# A helical minibinder against lysozyme

Target, lysozyme: MDGNSVASGMTITAEKSSELLKEDLQWVEDAISSLVRVPLNQNQYDALCSLIFNIGKSAFAGSTVLRQLNLKNYQAAADAFLLWKKAGKDPDILLPRRRRERALFLS

Starting binder: MDIEEIVFRLRDDDLAIAIRILQRMFNRLIRERSSSSSSDDSDSYTTGIMNRVEALWFEFLREYLRRRRSR

The two are predicted to dock like this:
């Protein structure tokens, strides 16, 4: 471990942490702007951000969520959030989060 | 003071820190839960904590996004 790693989380400033969030958010927002071809209201946009933060751009690009969304099948797109519920060995660990996202998307 | 008042008072940089901390907490809880053999009672308790952390993260993220749209 070289000396530069000593500057890890103990020394990260509020400004640096804010920059890192902006980079992550830029990546998420770019995924939406490049892949989604239909109108989104603010609730739908926020729900998609939360989903993409969790599953990543590549998974979102191939998802039933995106496919249905671009057909303007908003209800089907919302229901498809629930497909992304597994992590590791737990088949349903993300389901509560997906349900919160789906609820926002449909509100 | 409720959570909405706390979120509203945070400067953008502090809000971003809070979002990243909550995100890391959620991801750690997910990894710890998903890598172990499940048991009934501990899974229910851990799930409750994960849901509360995620809900808070989501509320903070939405406020951050709202500010970006409002400038």
């Amino acid at each position: 471990m070289d000396g530069n790693s000593v500057a890890s989380g103990m020394t990260i400033t509020a400004e640096k942490s804010s920059e890192l969030l902006k980079e992550d958010l830029q990546w998420v927002e770019d995924a939406i702007s490049s892949l989604v071809r239909v109108p989104l209201n603010q609730n739908q946009y926020d729900a998609l951000c939360s989903l993409i933060f969790n599953i990543g751009k590549s998974a979102f690009a191939g998802s039933t969520v995106l496919r249905q969304l671009n057909l303007k099948n908003y209800q089907a797109a919302a229901d498809a959030f629930l497909l992304w519920k597994k992590a590791g060995k737990d088949p349903d660990i993300l389901l509560p989060r997906r349900r919160r996202e789906r609820a926002l998307f449909l509100s | 003071m409720d959570i909405e008042e706390i979120v509203f008072r945070l400067r953008d940089d502090d809000l971003a820190i809070a979002i990243r901390i909550l995100q890391r907490m959620f991801n750690r809880l997910i990894r710890e839960r998903s890598s172990s053999s499940s048991s009934d009672d501990s899974d229910s308790y851990t799930t409750g904590i994960m849901n509360r952390v995620e809900a808070l993260w989501f509320e903070f993220l939405r406020e951050y996004l709202r500010r970006r749209r409002s400038r």

All structures and binding outcomes here were computed by a structure prediction model, and none was measured in an experiment.

## Helix 2, from target Arg97 to target Leu21

The first design made the mutation F26K in helix 2 of the binder, where Phe26 had packed against the target's Leu94 and Arg97. Predicted affinity decreased relative to the starting binder. Lys26 lost that packing and brought its positive charge close to Arg97, so repulsion and the missing hydrophobic surface probably both contributed.

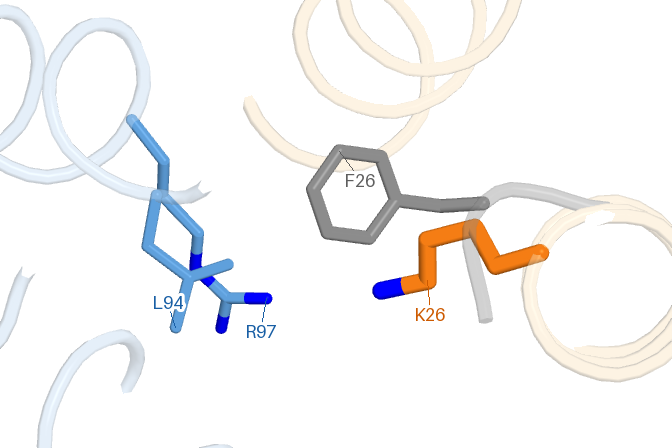
F26K beside target Leu94 and Arg97, with the old side chain in gray, the new one in orange and target residues in blue. Here and below, any dashes link polar atoms that lie close in one sampled model; the discussion ignores those that don't recur across predictions.

Next came R20N/F58K. Binder Arg20 had lain along the target's Ser17, Leu20 and Leu21 and formed a salt bridge with Asp24, while binder Phe58, in helix 3, had packed on the target's Asp46, Ser50, Arg100 and Leu104. With this pair, computed affinity fell sharply. Asn20 reached only Leu21, hydrogen bonding to its backbone, and Lys58 merely grazed Arg100. Both sites had lost contacts, so this design could not apportion the damage.

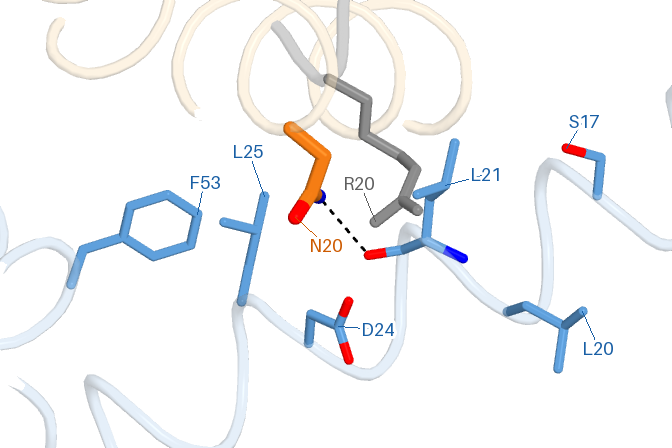
R20N with target Ser17, Leu20, Leu21, Asp24, Leu25 and Phe53.

R20L changed the same binder arginine on its own, at its contact with target residues Ser17 through Asp24. The modelled effect on binding was unfavorable. Leu20 of the binder still packed on the target's Ser17 and Leu21 but gave up target Leu20 and the salt bridge. A purely hydrophobic side chain may be a poor match for this partly polar patch.

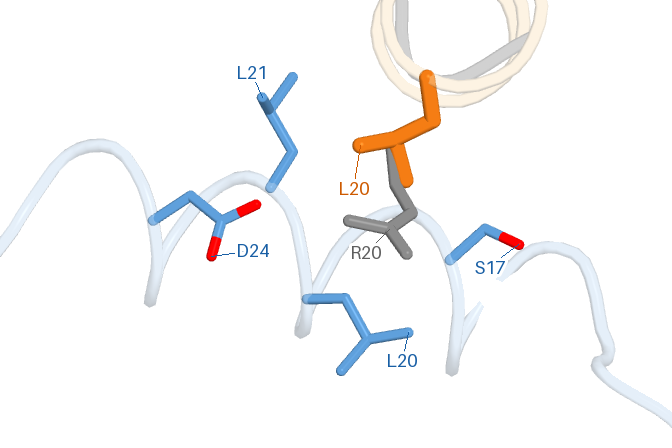
R20L with target Ser17, Leu20, Leu21 and Asp24.

A16Q enlarged a binder alanine that sat against the target's Ser18 and Leu21. The predicted complex appeared less stable than with the starting binder. Gln16 hydrogen bonded to Ser18 and packed on target Leu21 and Lys22, but binder Asp13 lost its own bond to Ser18 and binder Tyr64 lost touch with Leu21. The longer side chain seems to have gained its contacts at its neighbors' expense.

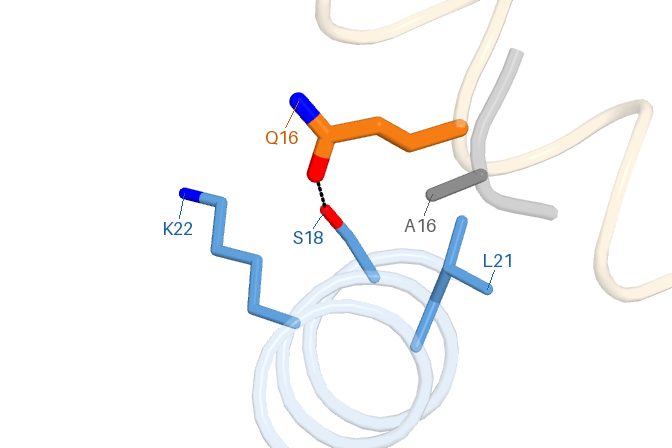
A16Q with target Ser18, Leu21 and Lys22.

## Around target Asp46, Leu21 and Arg100

R62A truncated a helix 3 arginine that had packed on the target's Asp46 and Leu104 and paired with the Asp46 carboxylate. The mutation was predicted to be strongly unfavorable. No reliable binding pose emerged, leaving the cause uncertain, although alanine plausibly lacked the reach to cover this surface.

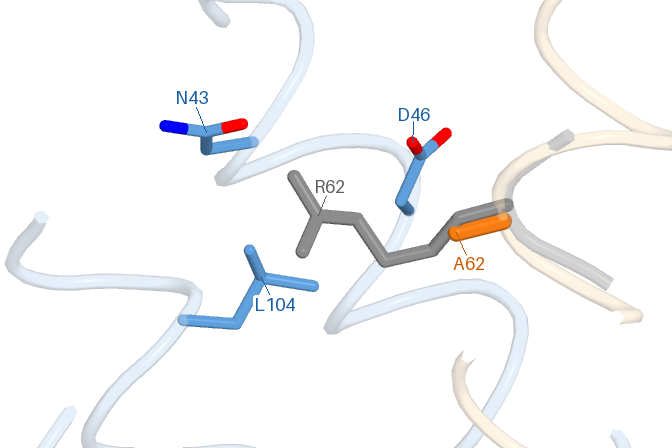
R62A with target Asn43, Asp46 and Leu104.

I19M altered a binder residue that rested on target Leu21. Predicted affinity was maintained, and the starting binder remained the best design so far. Met19 packed on the same leucine, suggesting that a branched or a flexible hydrophobic side chain could serve here.

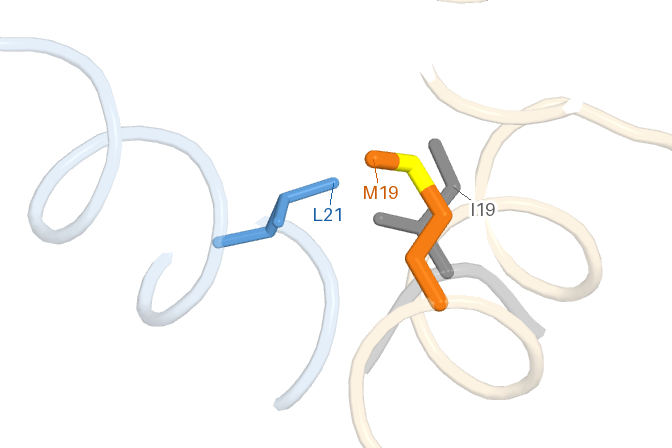
I19M with target Leu21.

F58K, this time alone, removed the binder ring that lay across target Asp46, Ser50, Arg100 and Leu104. Computed affinity fell steeply. Lys58 replaced none of the packing and placed a positive charge near Arg100, a likely double penalty. This mutation was therefore enough for a large predicted loss without R20N.

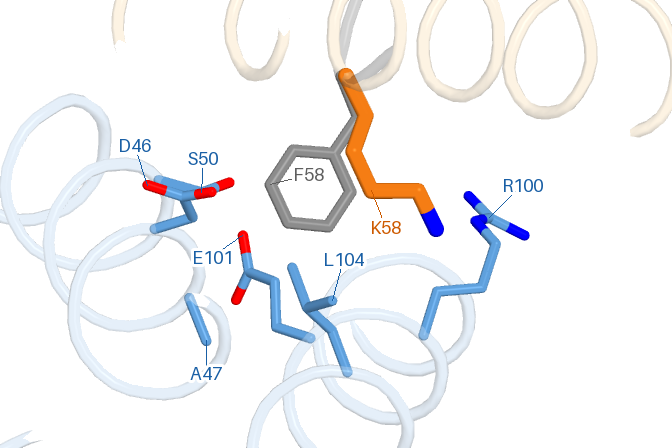
F58K with target Asp46, Ala47, Ser50, Arg100, Glu101 and Leu104.

N51D/F58R replaced that ring again, together with binder Asn51, which had packed on target Pro96 and made a backbone hydrogen bond with target Arg100. Modelled binding was comparable to that of the best design so far, and the pair was not kept. Arg58 also put like charge near Arg100, but it packed against that residue, and Asp51 formed a salt bridge to it. Either feature might explain why this design fared better than F58K; neither mutation was tested alone.

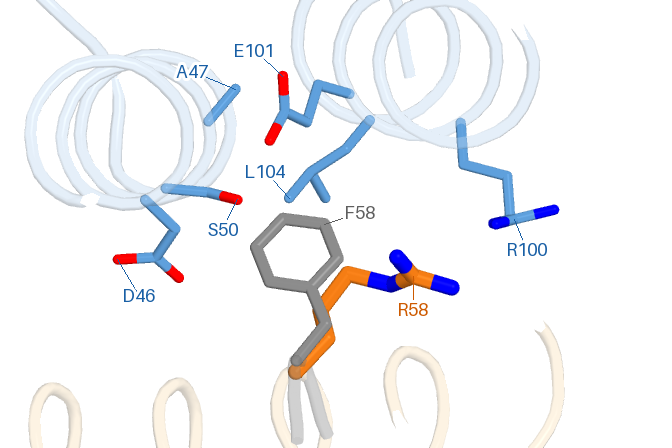
F58R with target Asp46, Ala47, Ser50, Arg100, Glu101 and Leu104.

## The target's Ala14 and Leu25 flank and its Arg97 patch

In I17T/F26L, the binder isoleucine being replaced had touched target Ala14, and the phenylalanine had covered target Leu94 and Arg97. The computed complex appeared as stable as the best design so far, which stayed in place. Thr17 only brushed the target's Ala14 and Ser17, while Leu26 kept the packing on Arg97. Unless the mutations offset each other, position 17 contributed little and position 26 could manage with an uncharged aliphatic side chain.

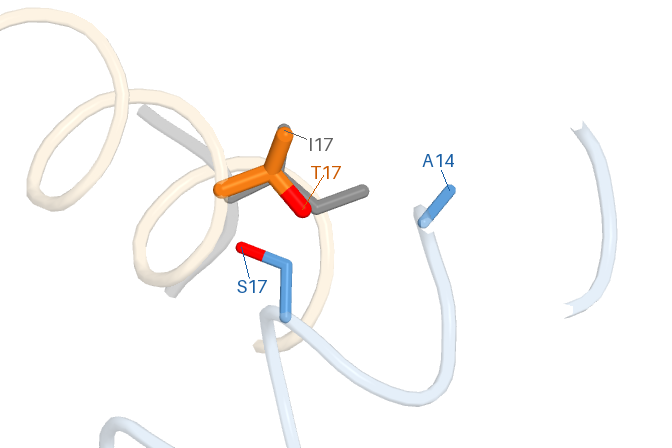
I17T with target Ala14 and Ser17.

M50P/Y64L changed two helix 3 residues, Met50 on the target's Ile93 and Tyr64 on its Leu21 and Leu25. The combination was highly unfavorable in the prediction, and the binder could not be placed with confidence. Proline may have distorted the helix, or leucine may have been too small to stand in for the ring, but the two effects could not be separated.

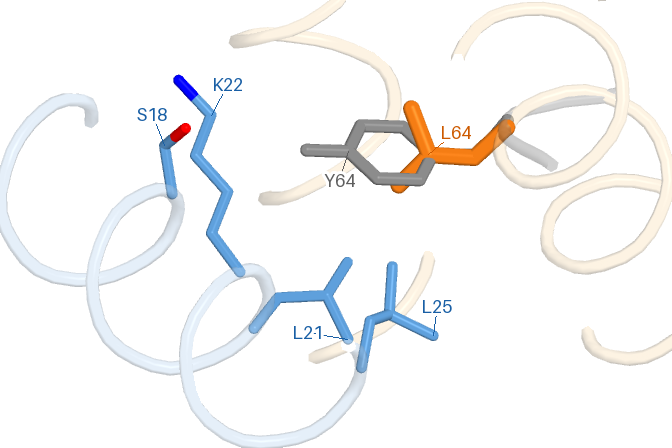
Y64L with target Ser18, Leu21, Lys22 and Leu25.

F26Y added a hydroxyl to the binder ring facing target Leu94 and Arg97. Predicted affinity increased, and this became the best design so far, with Tyr26 carried forward. The tyrosine packed on Arg97, though not on Leu94 in this model, and binder Ser34 picked up a contact with target Ala87. An electron-rich ring generally suits an arginine neighbor, but no hydrogen bond from the hydroxyl appeared, and the contacts did not fully explain the gain.

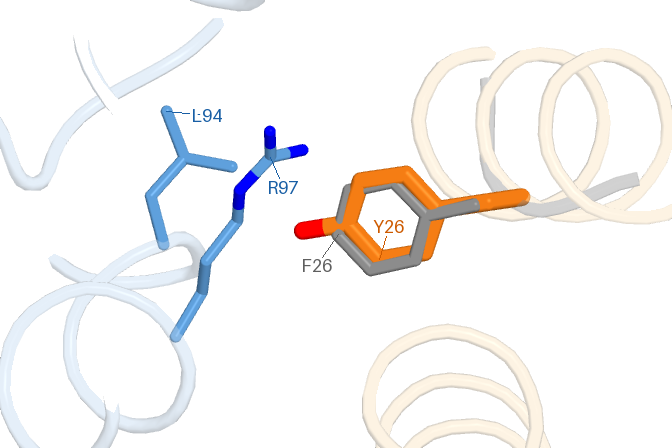
F26Y with target Leu94 and Arg97.

On that background, D13R reversed the charge of a binder aspartate that touched target Ala14 and hydrogen bonded to target Ser18. Computed affinity stayed where it was, so Asp13 was retained. Arg13 kept the Ala14 contact and exchanged the hydrogen bond for a salt bridge with target Glu15, apparently an even trade.

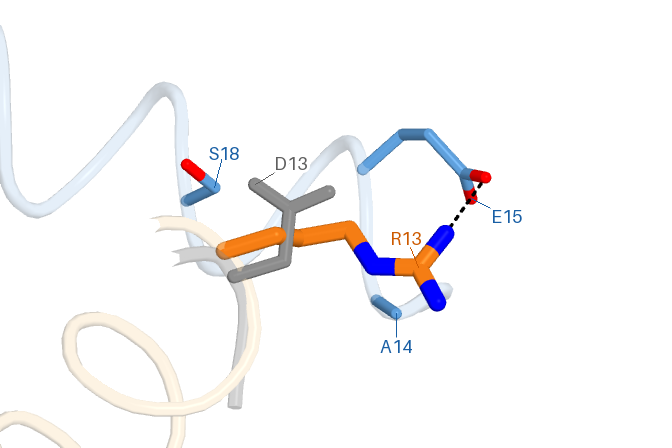
D13R with target Ala14, Glu15 and Ser18.

Y64E substituted an acid for the binder ring lying on target Leu21 and Leu25. Predicted binding was much weaker than for the best design so far. The model gave no dependable pose, but a carboxylate against two leucines would be expected to lose hydrophobic packing and be costly to strip of water.

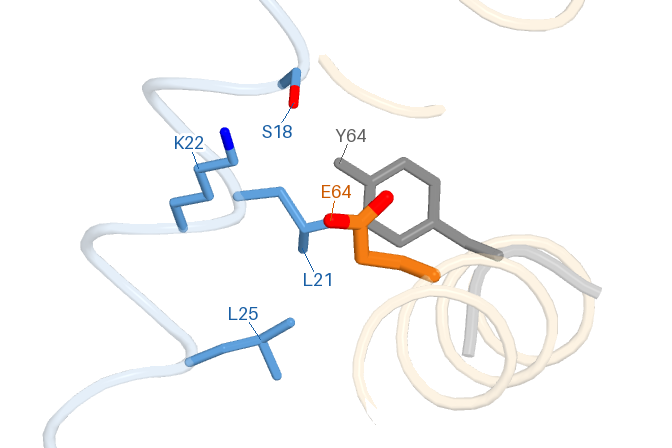
Y64E with target Ser18, Leu21, Lys22 and Leu25.

## Around target Phe53, Asp24 and Cys49

Q23S/W57F shrank two binder residues. Gln23 had scarcely reached target Phe53, whereas Trp57 had packed on the target's Ser50, Phe53 and Arg97. The modelled complex appeared about as stable as before, and neither mutation was adopted. Ser23 remained marginal and Phe57 touched only Phe53, while binder Leu61 shifted from Phe53 to Ser50, and binder Tyr26 and Ile30 met target Leu94. This repacking may have compensated for the smaller ring.

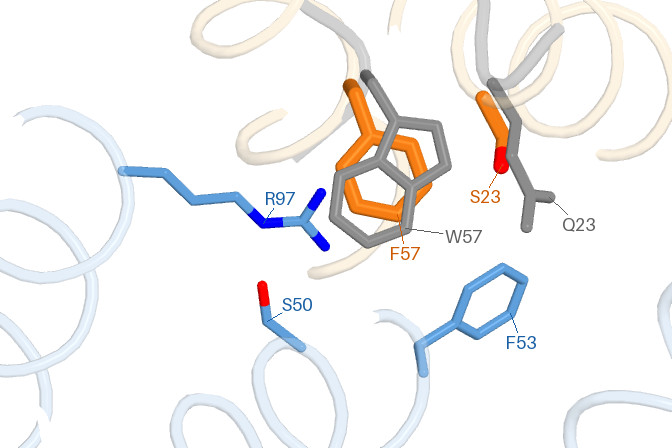
W57F and Q23S with target Ser50, Phe53 and Arg97.

R20E reversed the charge of the binder arginine that lay on target Ser17, Leu20 and Leu21 and paired with Asp24. It had no appreciable effect on predicted binding and was not carried forward. Glu20 packed on Ser17 and Leu21 and hydrogen bonded to the Leu21 backbone, which perhaps offset having like charge near Asp24. The salt bridge looked dispensable, at least with Tyr26 present.

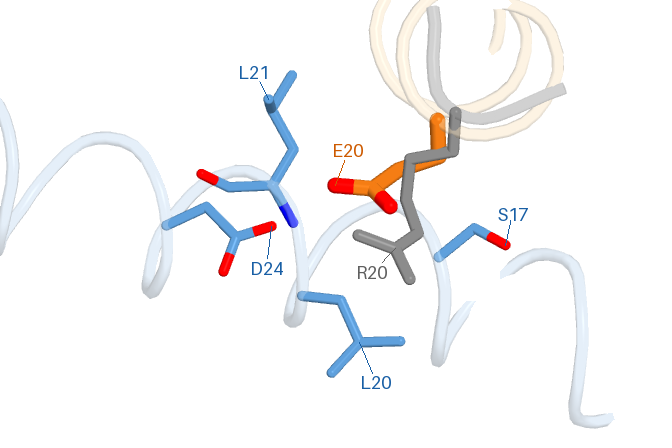
R20E with target Ser17, Leu20, Leu21 and Asp24.

R20Q offered a neutral amide in place of the same arginine and its link to target Asp24. Predicted affinity was maintained, and Arg20 stayed. Gln20 touched only target Ser17, less than leucine had at this position, so packing did not explain the ranking. Long polar side chains of any charge seemed acceptable, although leucine had been tested before F26Y and the comparison was imperfect.

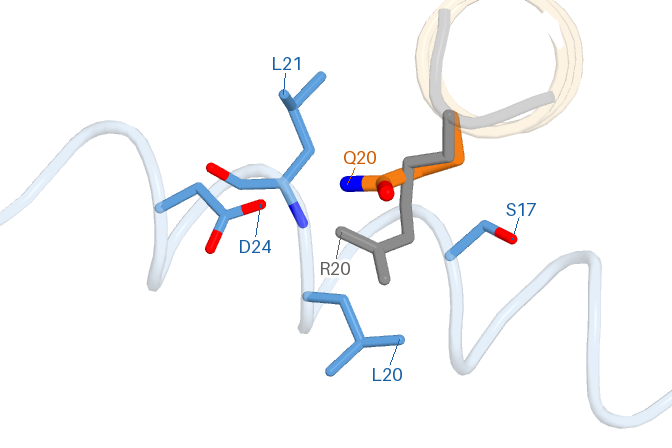
R20Q with target Ser17, Leu20, Leu21 and Asp24.

L65D replaced a binder leucine that packed on the target's Leu25, Asp46 and Cys49. Computed affinity dropped markedly, and no trustworthy pose was found. A short, charged side chain would presumably fill this site poorly and could be repelled by Asp46.

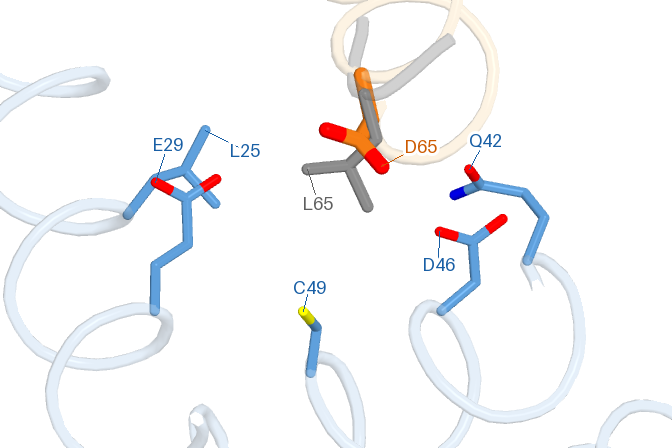
L65D with target Leu25, Glu29, Gln42, Asp46 and Cys49.

## The target's Ile93, Arg100 and Ser18

R33Y/E54N removed two binder charges. Arg33 had packed on target Ile93 and paired with target Asp90. Glu54 had packed on target Arg97 and Arg100, forming a salt bridge with Arg100 while lying close to the like-charged target Glu101. Modelled binding improved over the best design so far, and both mutations were carried forward.

Tyr33 packed on Ile93, and Asn54 packed on Arg97 and hydrogen bonded to Arg100. Binder Asn51 also gained a hydrogen bond to Arg100 and binder Ile30 reached target Leu94, while binder Phe58 and Arg62 lost their packing on target Asp46. Relief of the repulsion from Glu101, or a better hydrophobic partner for Ile93, could have outweighed the lost salt bridges, but neither mutation can take the credit alone.

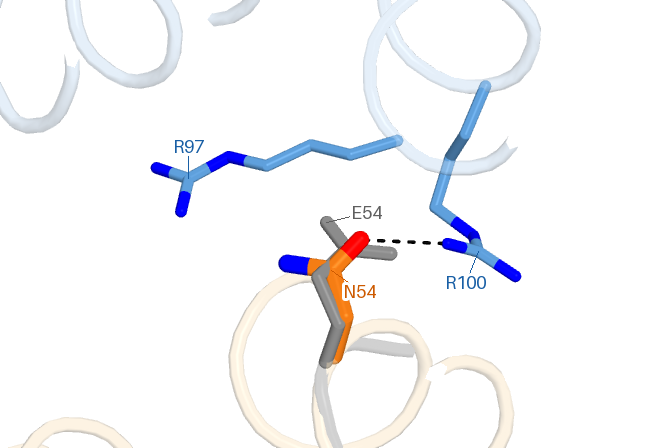
E54N with target Arg97 and Arg100.

D13R was then tried on this new background, where binder Asp13 packed on and hydrogen bonded to target Ser18. The predicted complex appeared as stable as the best design so far, and the mutation was set aside. Arg13 again touched target Ala14 and paired with target Glu15, suggesting that either charge could find a partner at this edge.

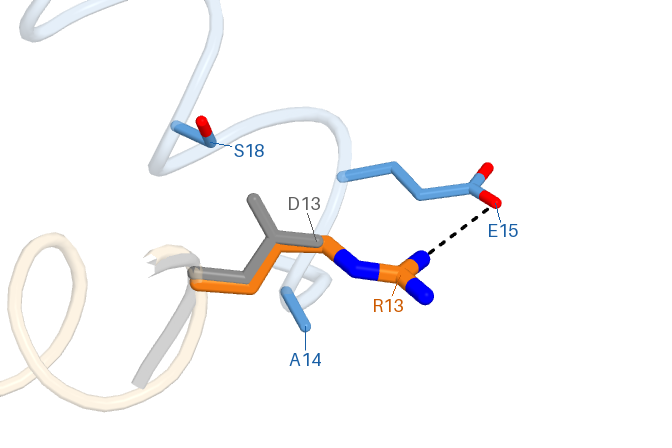
D13R with target Ala14, Glu15 and Ser18.

## What lysozyme wants from a binder

The best design overall carried F26Y/R33Y/E54N. It was predicted to bind better than the starting binder, with a confidently modelled interface.

Final binder: MDIEEIVFRLRDDDLAIAIRILQRMYNRLIREYSSSSSSDDSDSYTTGIMNRVNALWFEFLREYLRRRRSR

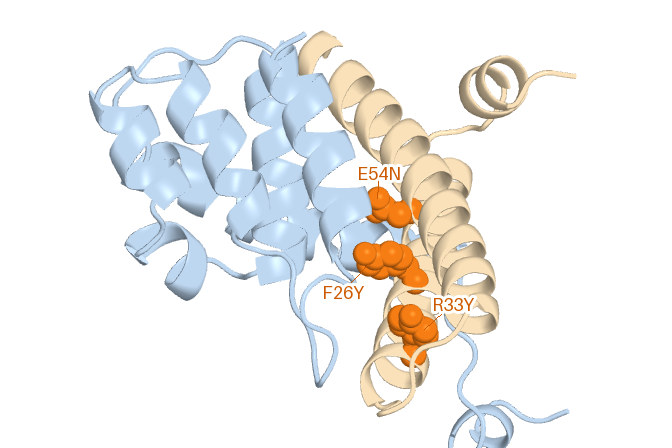
The whole final complex, with the target in pale blue, the binder in pale orange and the side chains that differ from the start as orange spheres.

The predictions favored a substantial hydrophobic face on binder helix 3, with Tyr64 on the target's Leu21 and Leu25, Leu65 on its Leu25, Asp46 and Cys49, and Phe58 on its Ser50, Arg100 and Leu104. An aromatic ring at binder position 57 covered target Phe53 in both forms tried. Binder position 62 preferred arginine to alanine, perhaps for its length, since it packed only on target Leu104 in the final model.

Around the target's Ile93, Arg97 and Arg100, the predictions favored uncharged partners: tyrosine at binder position 26, and Tyr33 with Asn54 as a pair. Binder position 16 did better with alanine than glutamine, and position 20 accepted long polar residues. Positions 13 and 19 tolerated the changes tried, as did 17 and 23 within double mutants.

The predictions argued most strongly against acids at binder positions 64 and 65, lysine at 58, alanine at 62 and the M50P/Y64L combination, and less strongly against lysine at 26 and leucine at 20. On this target, preserving hydrophobic packing and avoiding uncompensated like charges appeared to matter more than adding salt bridges.